The target is a bacterial IrrE N-terminal-like domain-containing protein: MRHGFKAQAERLSAEARLELGLDPAAPLDPSRYARHIGVVVLDFDDLEISAECKRRLLQTDSESWSGMTLKEGGVTAIIINPSHSRGRRSSTLMHELAHIILKHVPARVDVSTNGMLLLSDYSEDAEAEADWLAAAMLLPRDVLMRSRRRGETITNIAMAFGTSDQLCEWRIRMTGVDVQLKRAARR

The starting design is an 87-residue minibinder: MSALEEAMERAEGMLEEARLSSKKGKLDEREVRIYALGAKAKLLLFLFEKGSRGELSEEEIEELEEFIEELSERFREILEEIERRRR

The site on the target is a largely hydrophobic surface that includes L42, F44, L47, L57, W65, M68, L70 and V75, with charged E72 toward one end and R56 and D61 toward the other. The binder lays its second helix across it. All structures and binding outcomes here are computed predictions, and none has been measured.

Each round mutates the template, meaning the best binder so far, which at first is the starting design.

## Round 1: L37Y/A41I

On the binder's second helix, L37 rests against target L70, K71, E72, V75 and A77, and A41 against target L47. If we swap in L37Y/A41I, does the binder hold on any differently?

Yes, its predicted hold is far weaker, and no reliable placement emerges. Both replacements are larger, so crowding is a plausible cause.

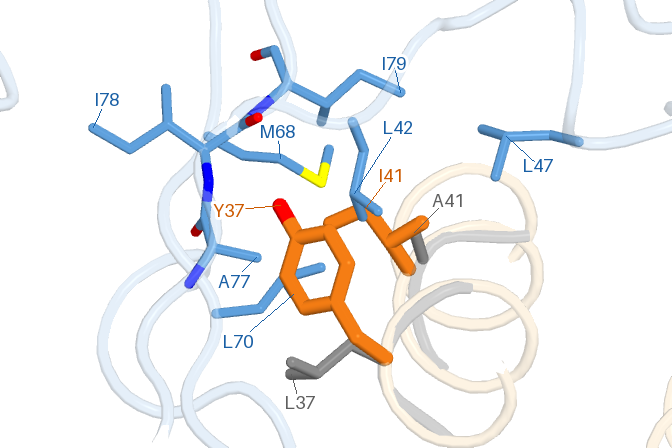
L37Y/A41I laid onto the template's pose, with old side chains gray, new ones orange and target residues, including L47, L70 and A77, blue. The close-ups each come from a single predicted structure, whose polar contacts are dashed; the discussion ignores those that don't recur across predictions.

## Round 2: R33Y/I34L

Earlier on that helix, R33 touches target V75 and I34 touches target V40. What would you predict for target engagement with R33Y/I34L?

Probably much weaker engagement. The binder's position becomes uncertain. A rigid ring or a differently branched side chain may fit poorly here, but the two effects cannot be separated.

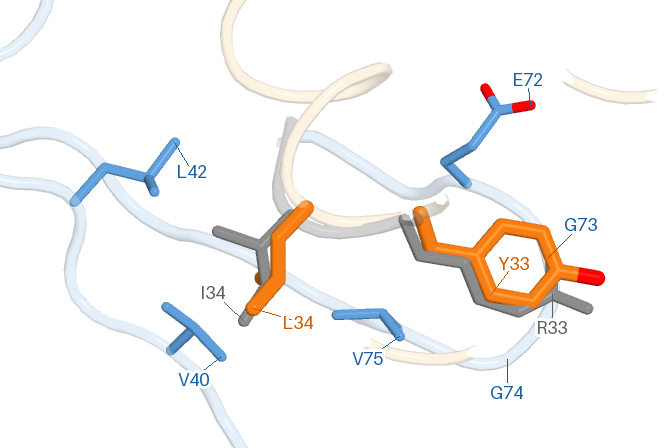
R33Y/I34L near target V40, L42, E72 and V75.

## Round 3: L45V/E69R

Binder L45, on the second helix, nestles among target F44, I49, L57, W65 and M68, while E69, on the third, grazes target T113. Does L45V/E69R strengthen binding?

No, predicted binding gets far weaker, with no dependable complex. Valine may be too short to fill the hydrophobic pocket, although the charge reversal could also contribute.

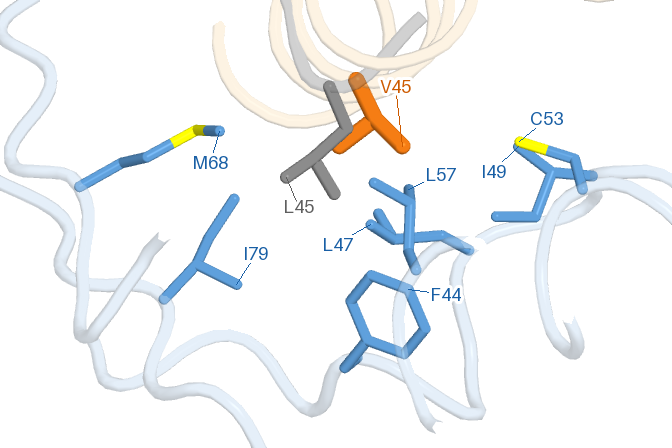
L45V among target F44, I49, L57 and M68.

## Round 4: A41I

Binder A41 presents just a methyl group to target L47. Can you order A41I alone without worrying about losing binding?

No, binding is expected to drop sharply, and the binder cannot be placed with confidence. Isoleucine probably needs more room than this spot offers. This mutation alone could account for round 1, leaving the effect of L37Y unknown.

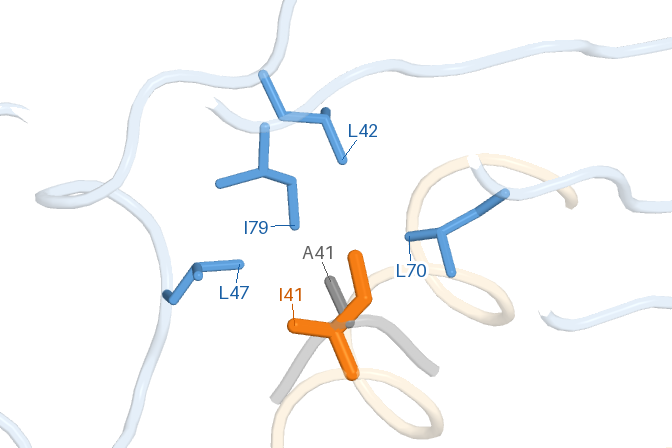
A41I beside target L42, L47, L70 and I79.

## Round 5: L37F/K40R

Binder L37 contacts the target strands around L70 and A77. A helical turn away, K40 hydrogen-bonds to the backbone of target K71 and forms a salt bridge with target E72. Does binding drop with L37F/K40R?

Yes, predicted binding drops steeply, leaving no trustworthy arrangement to inspect. Hydrophobicity and charge are preserved, so the trouble may be the size or shape of either replacement.

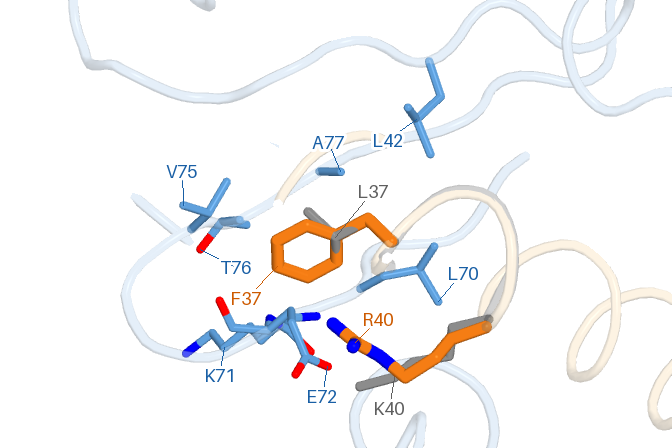
L37F/K40R laid onto the template's pose, near target L70, K71, E72 and A77.

## Round 6: E55Y

In the loop after the binder's second helix, E55 forms a salt bridge with target R56. Is E55Y likely to hurt the interaction?

Yes, it is predicted to hurt badly, and no clear binding mode remains. Neutral tyrosine cannot replace the salt bridge, which may help offset the binder's positive K50 and R53 near target R56.

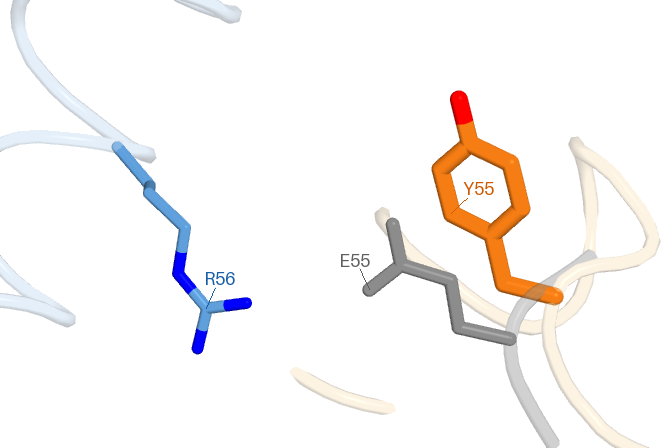
E55Y beside target R56.

## Round 7: E65T

Binder E65, on the third helix, only brushes target N114. Does swapping in E65T change the binder's hold?

Not really; the predicted hold is about the same. Threonine now leans on target V111, apparently a peripheral contact worth little, and the mutation is not kept.

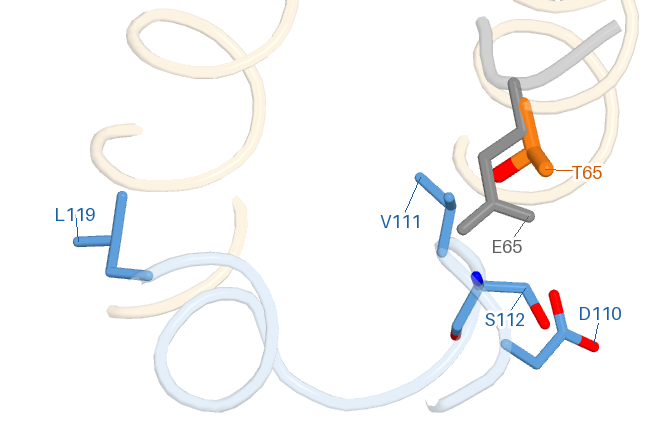
E65T near target D110, V111, S112 and L119.

## Round 8: R30W

Binder R30, early in the second helix, lightly touches target G38, V40 and V75. What should R30W do to engagement?

It is predicted to weaken it greatly, with the binder's placement unresolved. Such faint contacts do not explain the loss, though a bulky ring may be harder to accommodate than flexible arginine.

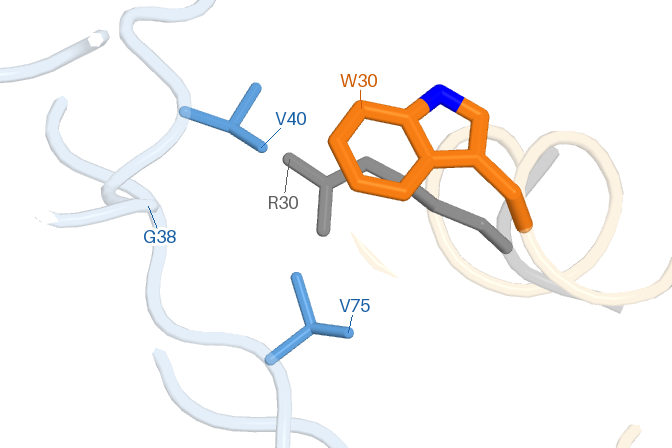
R30W laid onto the template's pose, near target G38, V40 and V75.

## Round 9: E49K

Late in the second helix, binder E49 lies against target R56 and L57, pairing with the arginine's charge while sitting near negative target D61. Does E49K strengthen binding?

No, computed binding is far weaker, and no convincing complex forms. Lysine might suit target D61, but turning attraction to target R56 into repulsion probably costs more.

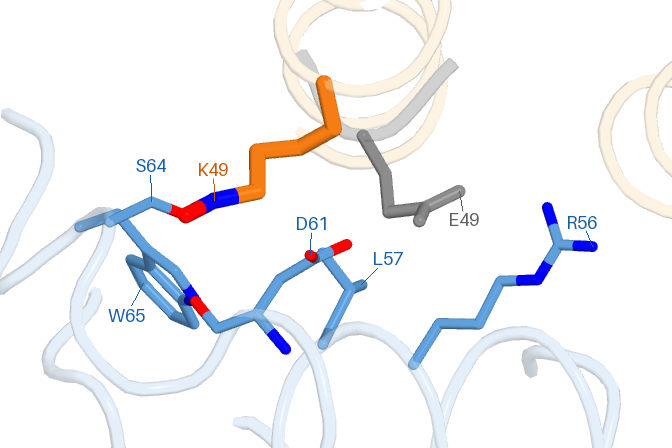
E49K near target R56, L57, D61 and W65.

## Round 10: L44P

Binder L44, in the middle of the second helix, contacts target L118. Could you order L44P and expect to keep binding?

No, modelled binding falls heavily, with no reliable docking. Proline lacks the backbone hydrogen that helical bonding needs, so it may distort the main binding helix as well as remove leucine's contact.

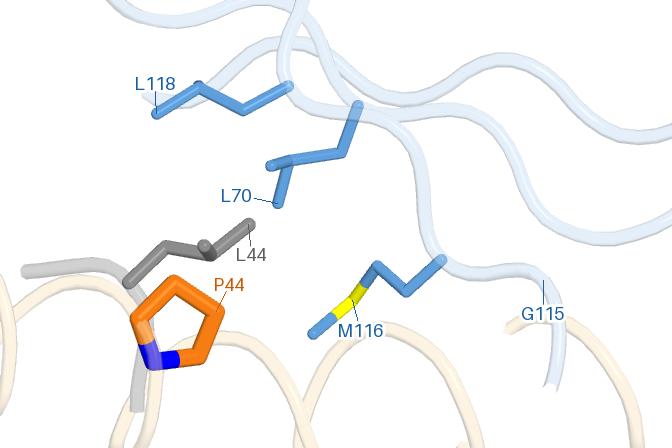
L44P near target L70, G115, M116 and L118.

## Round 11: R33K/I34V

Binder R33 and I34 still lie against target V75 and V40, respectively. Judge R33K/I34V: does binding drop?

No, predicted binding holds about steady. Binder K33 touches target G73 and V75 and hydrogen-bonds to that glycine's backbone, while V34 only skims target V40 and L42. This edge seems to accept these smaller relatives more readily than the pair in round 2. The starting design remains the template.

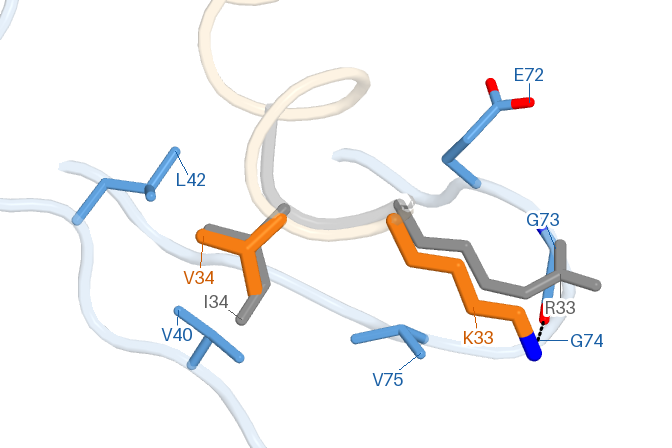
R33K/I34V near target V40, L42, G73 and V75.

## Round 12: G38K

Binder G38, within the second helix, scarcely reaches target L42 and L47. With G38K swapped in, does the binder hold on differently?

Yes, it is predicted to hold on far better. Lysine settles against both leucines, probably using its long hydrocarbon stem to fill space that glycine leaves empty. It also favors a helix more than glycine does, which may help. The G38K variant becomes the template.

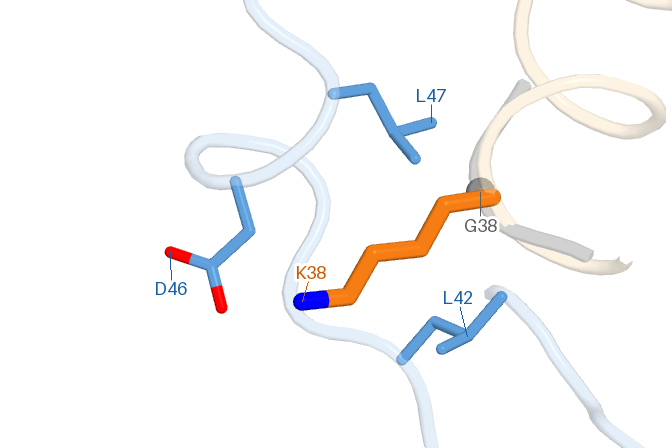
G38K beside target L42, D46 and L47.

## Round 13: G54L/S72H

The binder's loop residue G54 has no lasting target contact, and its third-helix S72 hydrogen-bonds to target E72. What do you predict for G54L/S72H?

Probably far weaker engagement. Histidine keeps the hydrogen bond and leucine finds no steady partner. Elsewhere, binder R10 loses its bond to the backbone of target E48, and binder E55 its salt bridge to target R56. Replacing glycine may reshape the loop, though neither mutation is tested alone.

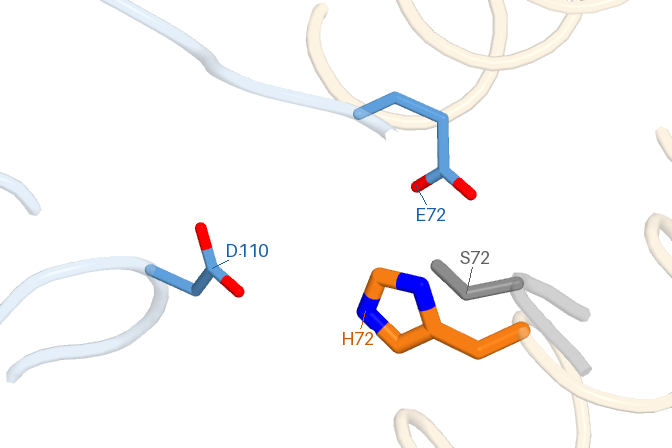
Binder S72H near target E72 and D110.

## Round 14: L45K/E55Q

Binder L45 occupies the pocket around target F44, L57 and W65, and binder E55 pairs with target R56. Does L45K/E55Q strengthen binding?

No, predicted binding is much weaker, and the binder has no well-defined position. Burying a charge among hydrophobic residues and neutralizing a salt-bridge partner could each be costly.

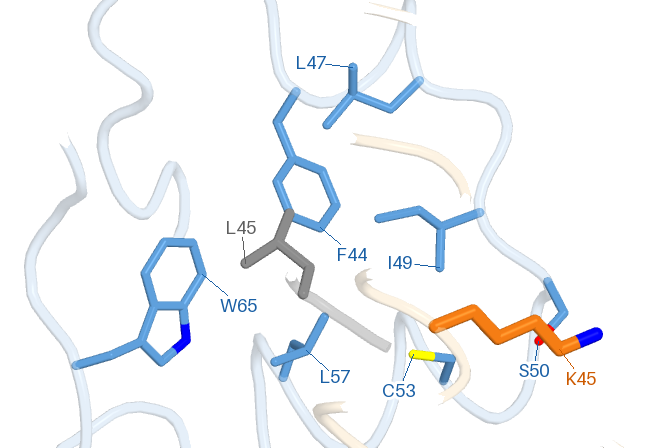
L45K laid onto the template's pose, among target F44, I49, L57 and W65.

## Round 15: E49K

In the current template, binder E49 touches target C53, R56 and L57, still bridging to the arginine near target D61. Can you order E49K in this background without losing binding?

No, binding is expected to fall far. This time the complex can be modelled: lysine keeps the packing but puts a positive charge beside target R56, supporting the repulsion inferred in round 9.

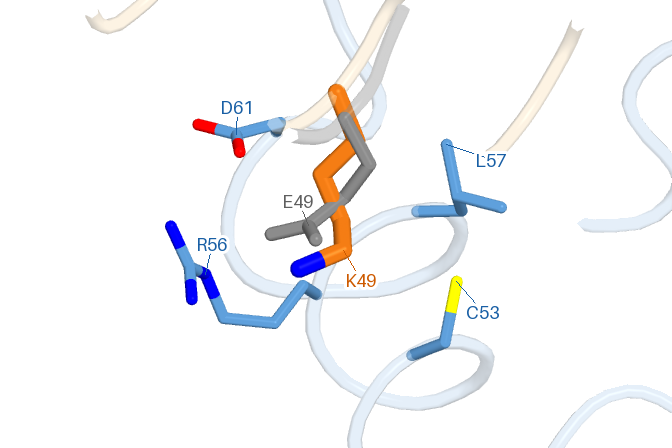
E49K near target C53, R56, L57 and D61.

## Round 16: K38G/G51S

Binder K38 rests on target L42 and L47, while G51, late in the same helix, grazes target G115. Does binding drop with K38G/G51S?

Yes, predicted binding drops. The restored glycine hardly reaches the leucines, and serine makes no consistent contact. Given round 12, losing lysine is the likelier cause.

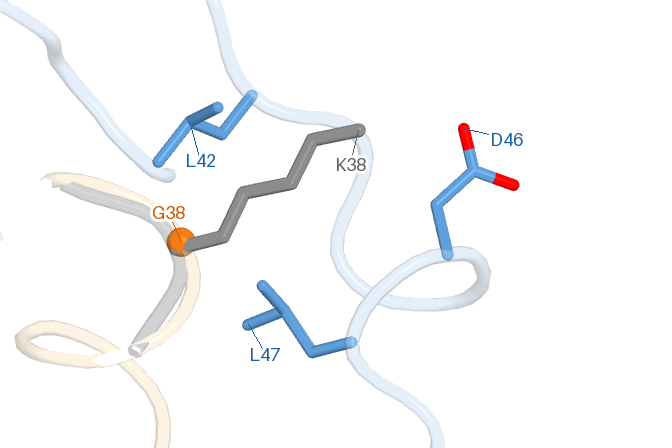
K38G beside target L42, D46 and L47.

## Round 17: I34M/L47P

On the second helix, binder I34 contacts target V40, and the binder's own L47 brushes target V111. Would I34M/L47P hurt the interaction?

Yes, the predicted harm is large. Methionine only skims target V40 and L42, and proline meets target C53 as the binder shifts. Despite some new packing elsewhere, binder R10, L37 and K38 lose their respective contacts with target E48, K71 and L42. A helix distorted by proline is a reasonable suspect, but methionine may share the blame.

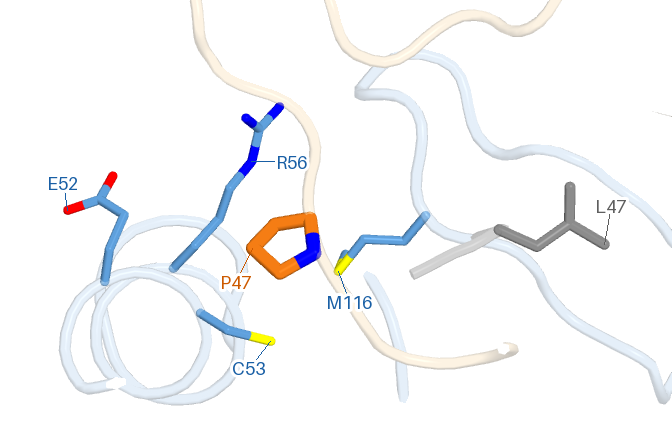
Binder L47P near target E52, C53, R56 and M116, with the old binder laid onto the new pose.

## Round 18: K40R/K42E

On the second helix, binder K40 bonds to the backbone of target K71 and pairs with target E72, while binder K42 hydrogen-bonds to the backbone of target L47 and E48. Is K40R/K42E likely to hurt the interaction?

No, it is predicted to help, and both mutations are kept. Binder E42 lies against target L47, E48 and I49 and retains the backbone bond to E48. Binder R40 gives up both polar links and merely grazes target L70, while binder R33 gains contact with target E72 and binder A36, A41 and L44 each lose some packing. The broader contact at binder position 42 may outweigh these losses, but neither mutation can be credited alone.

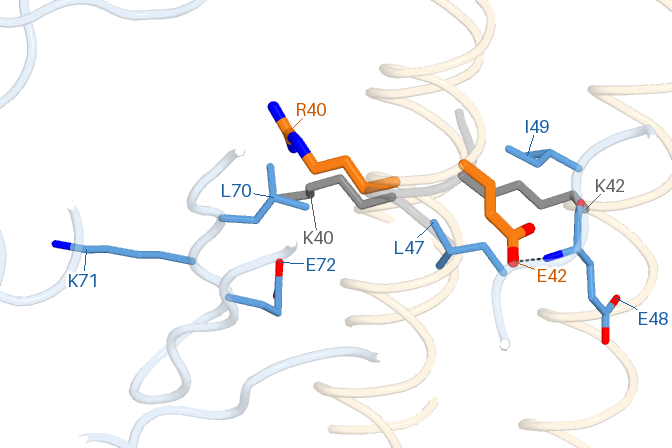
K40R/K42E near target L47, E48, I49, L70, K71 and E72.

## What the predictions favor

The best design carries G38K/K40R/K42E and is predicted to bind far better than the start: MSALEEAMERAEGMLEEARLSSKKGKLDEREVRIYALKARAELLLFLFEKGSRGELSEEEIEELEEFIEELSERFREILEEIERRRR

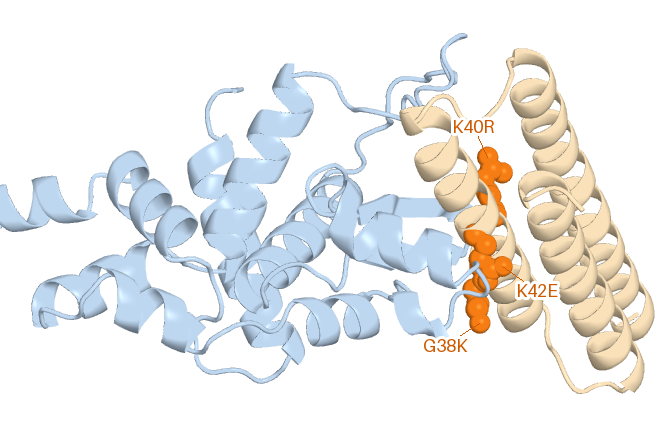
The final complex, with the target pale blue, the binder pale orange and side chains that differ from the start as orange spheres.

The predictions favor an unbroken helix fitted closely to the target's hydrophobic surface. Binder L37 covers the strands around target L70, while binder L45 and F48 meet target L57 and W65. Small alanine suits binder position 41, whereas position 38 benefits from lysine's reach toward target L42, the clearest gain from a single mutation. Binder R40 and E42 are favored as a pair.

Polar contacts frame this core. Acidic binder E49 and E55 pair with target R56, and basic binder R53 and R76 with target D61 and E72, respectively. Binder R10 bonds to the backbone of target E48.

The predictions argue against proline in the binding helix, isoleucine at binder position 41, tryptophan at 30, and removing the negative charge at 49 or 55. Shortening or charging binder L45 and placing a ring at binder position 33 or 37 also look risky, though that evidence comes only from paired mutations.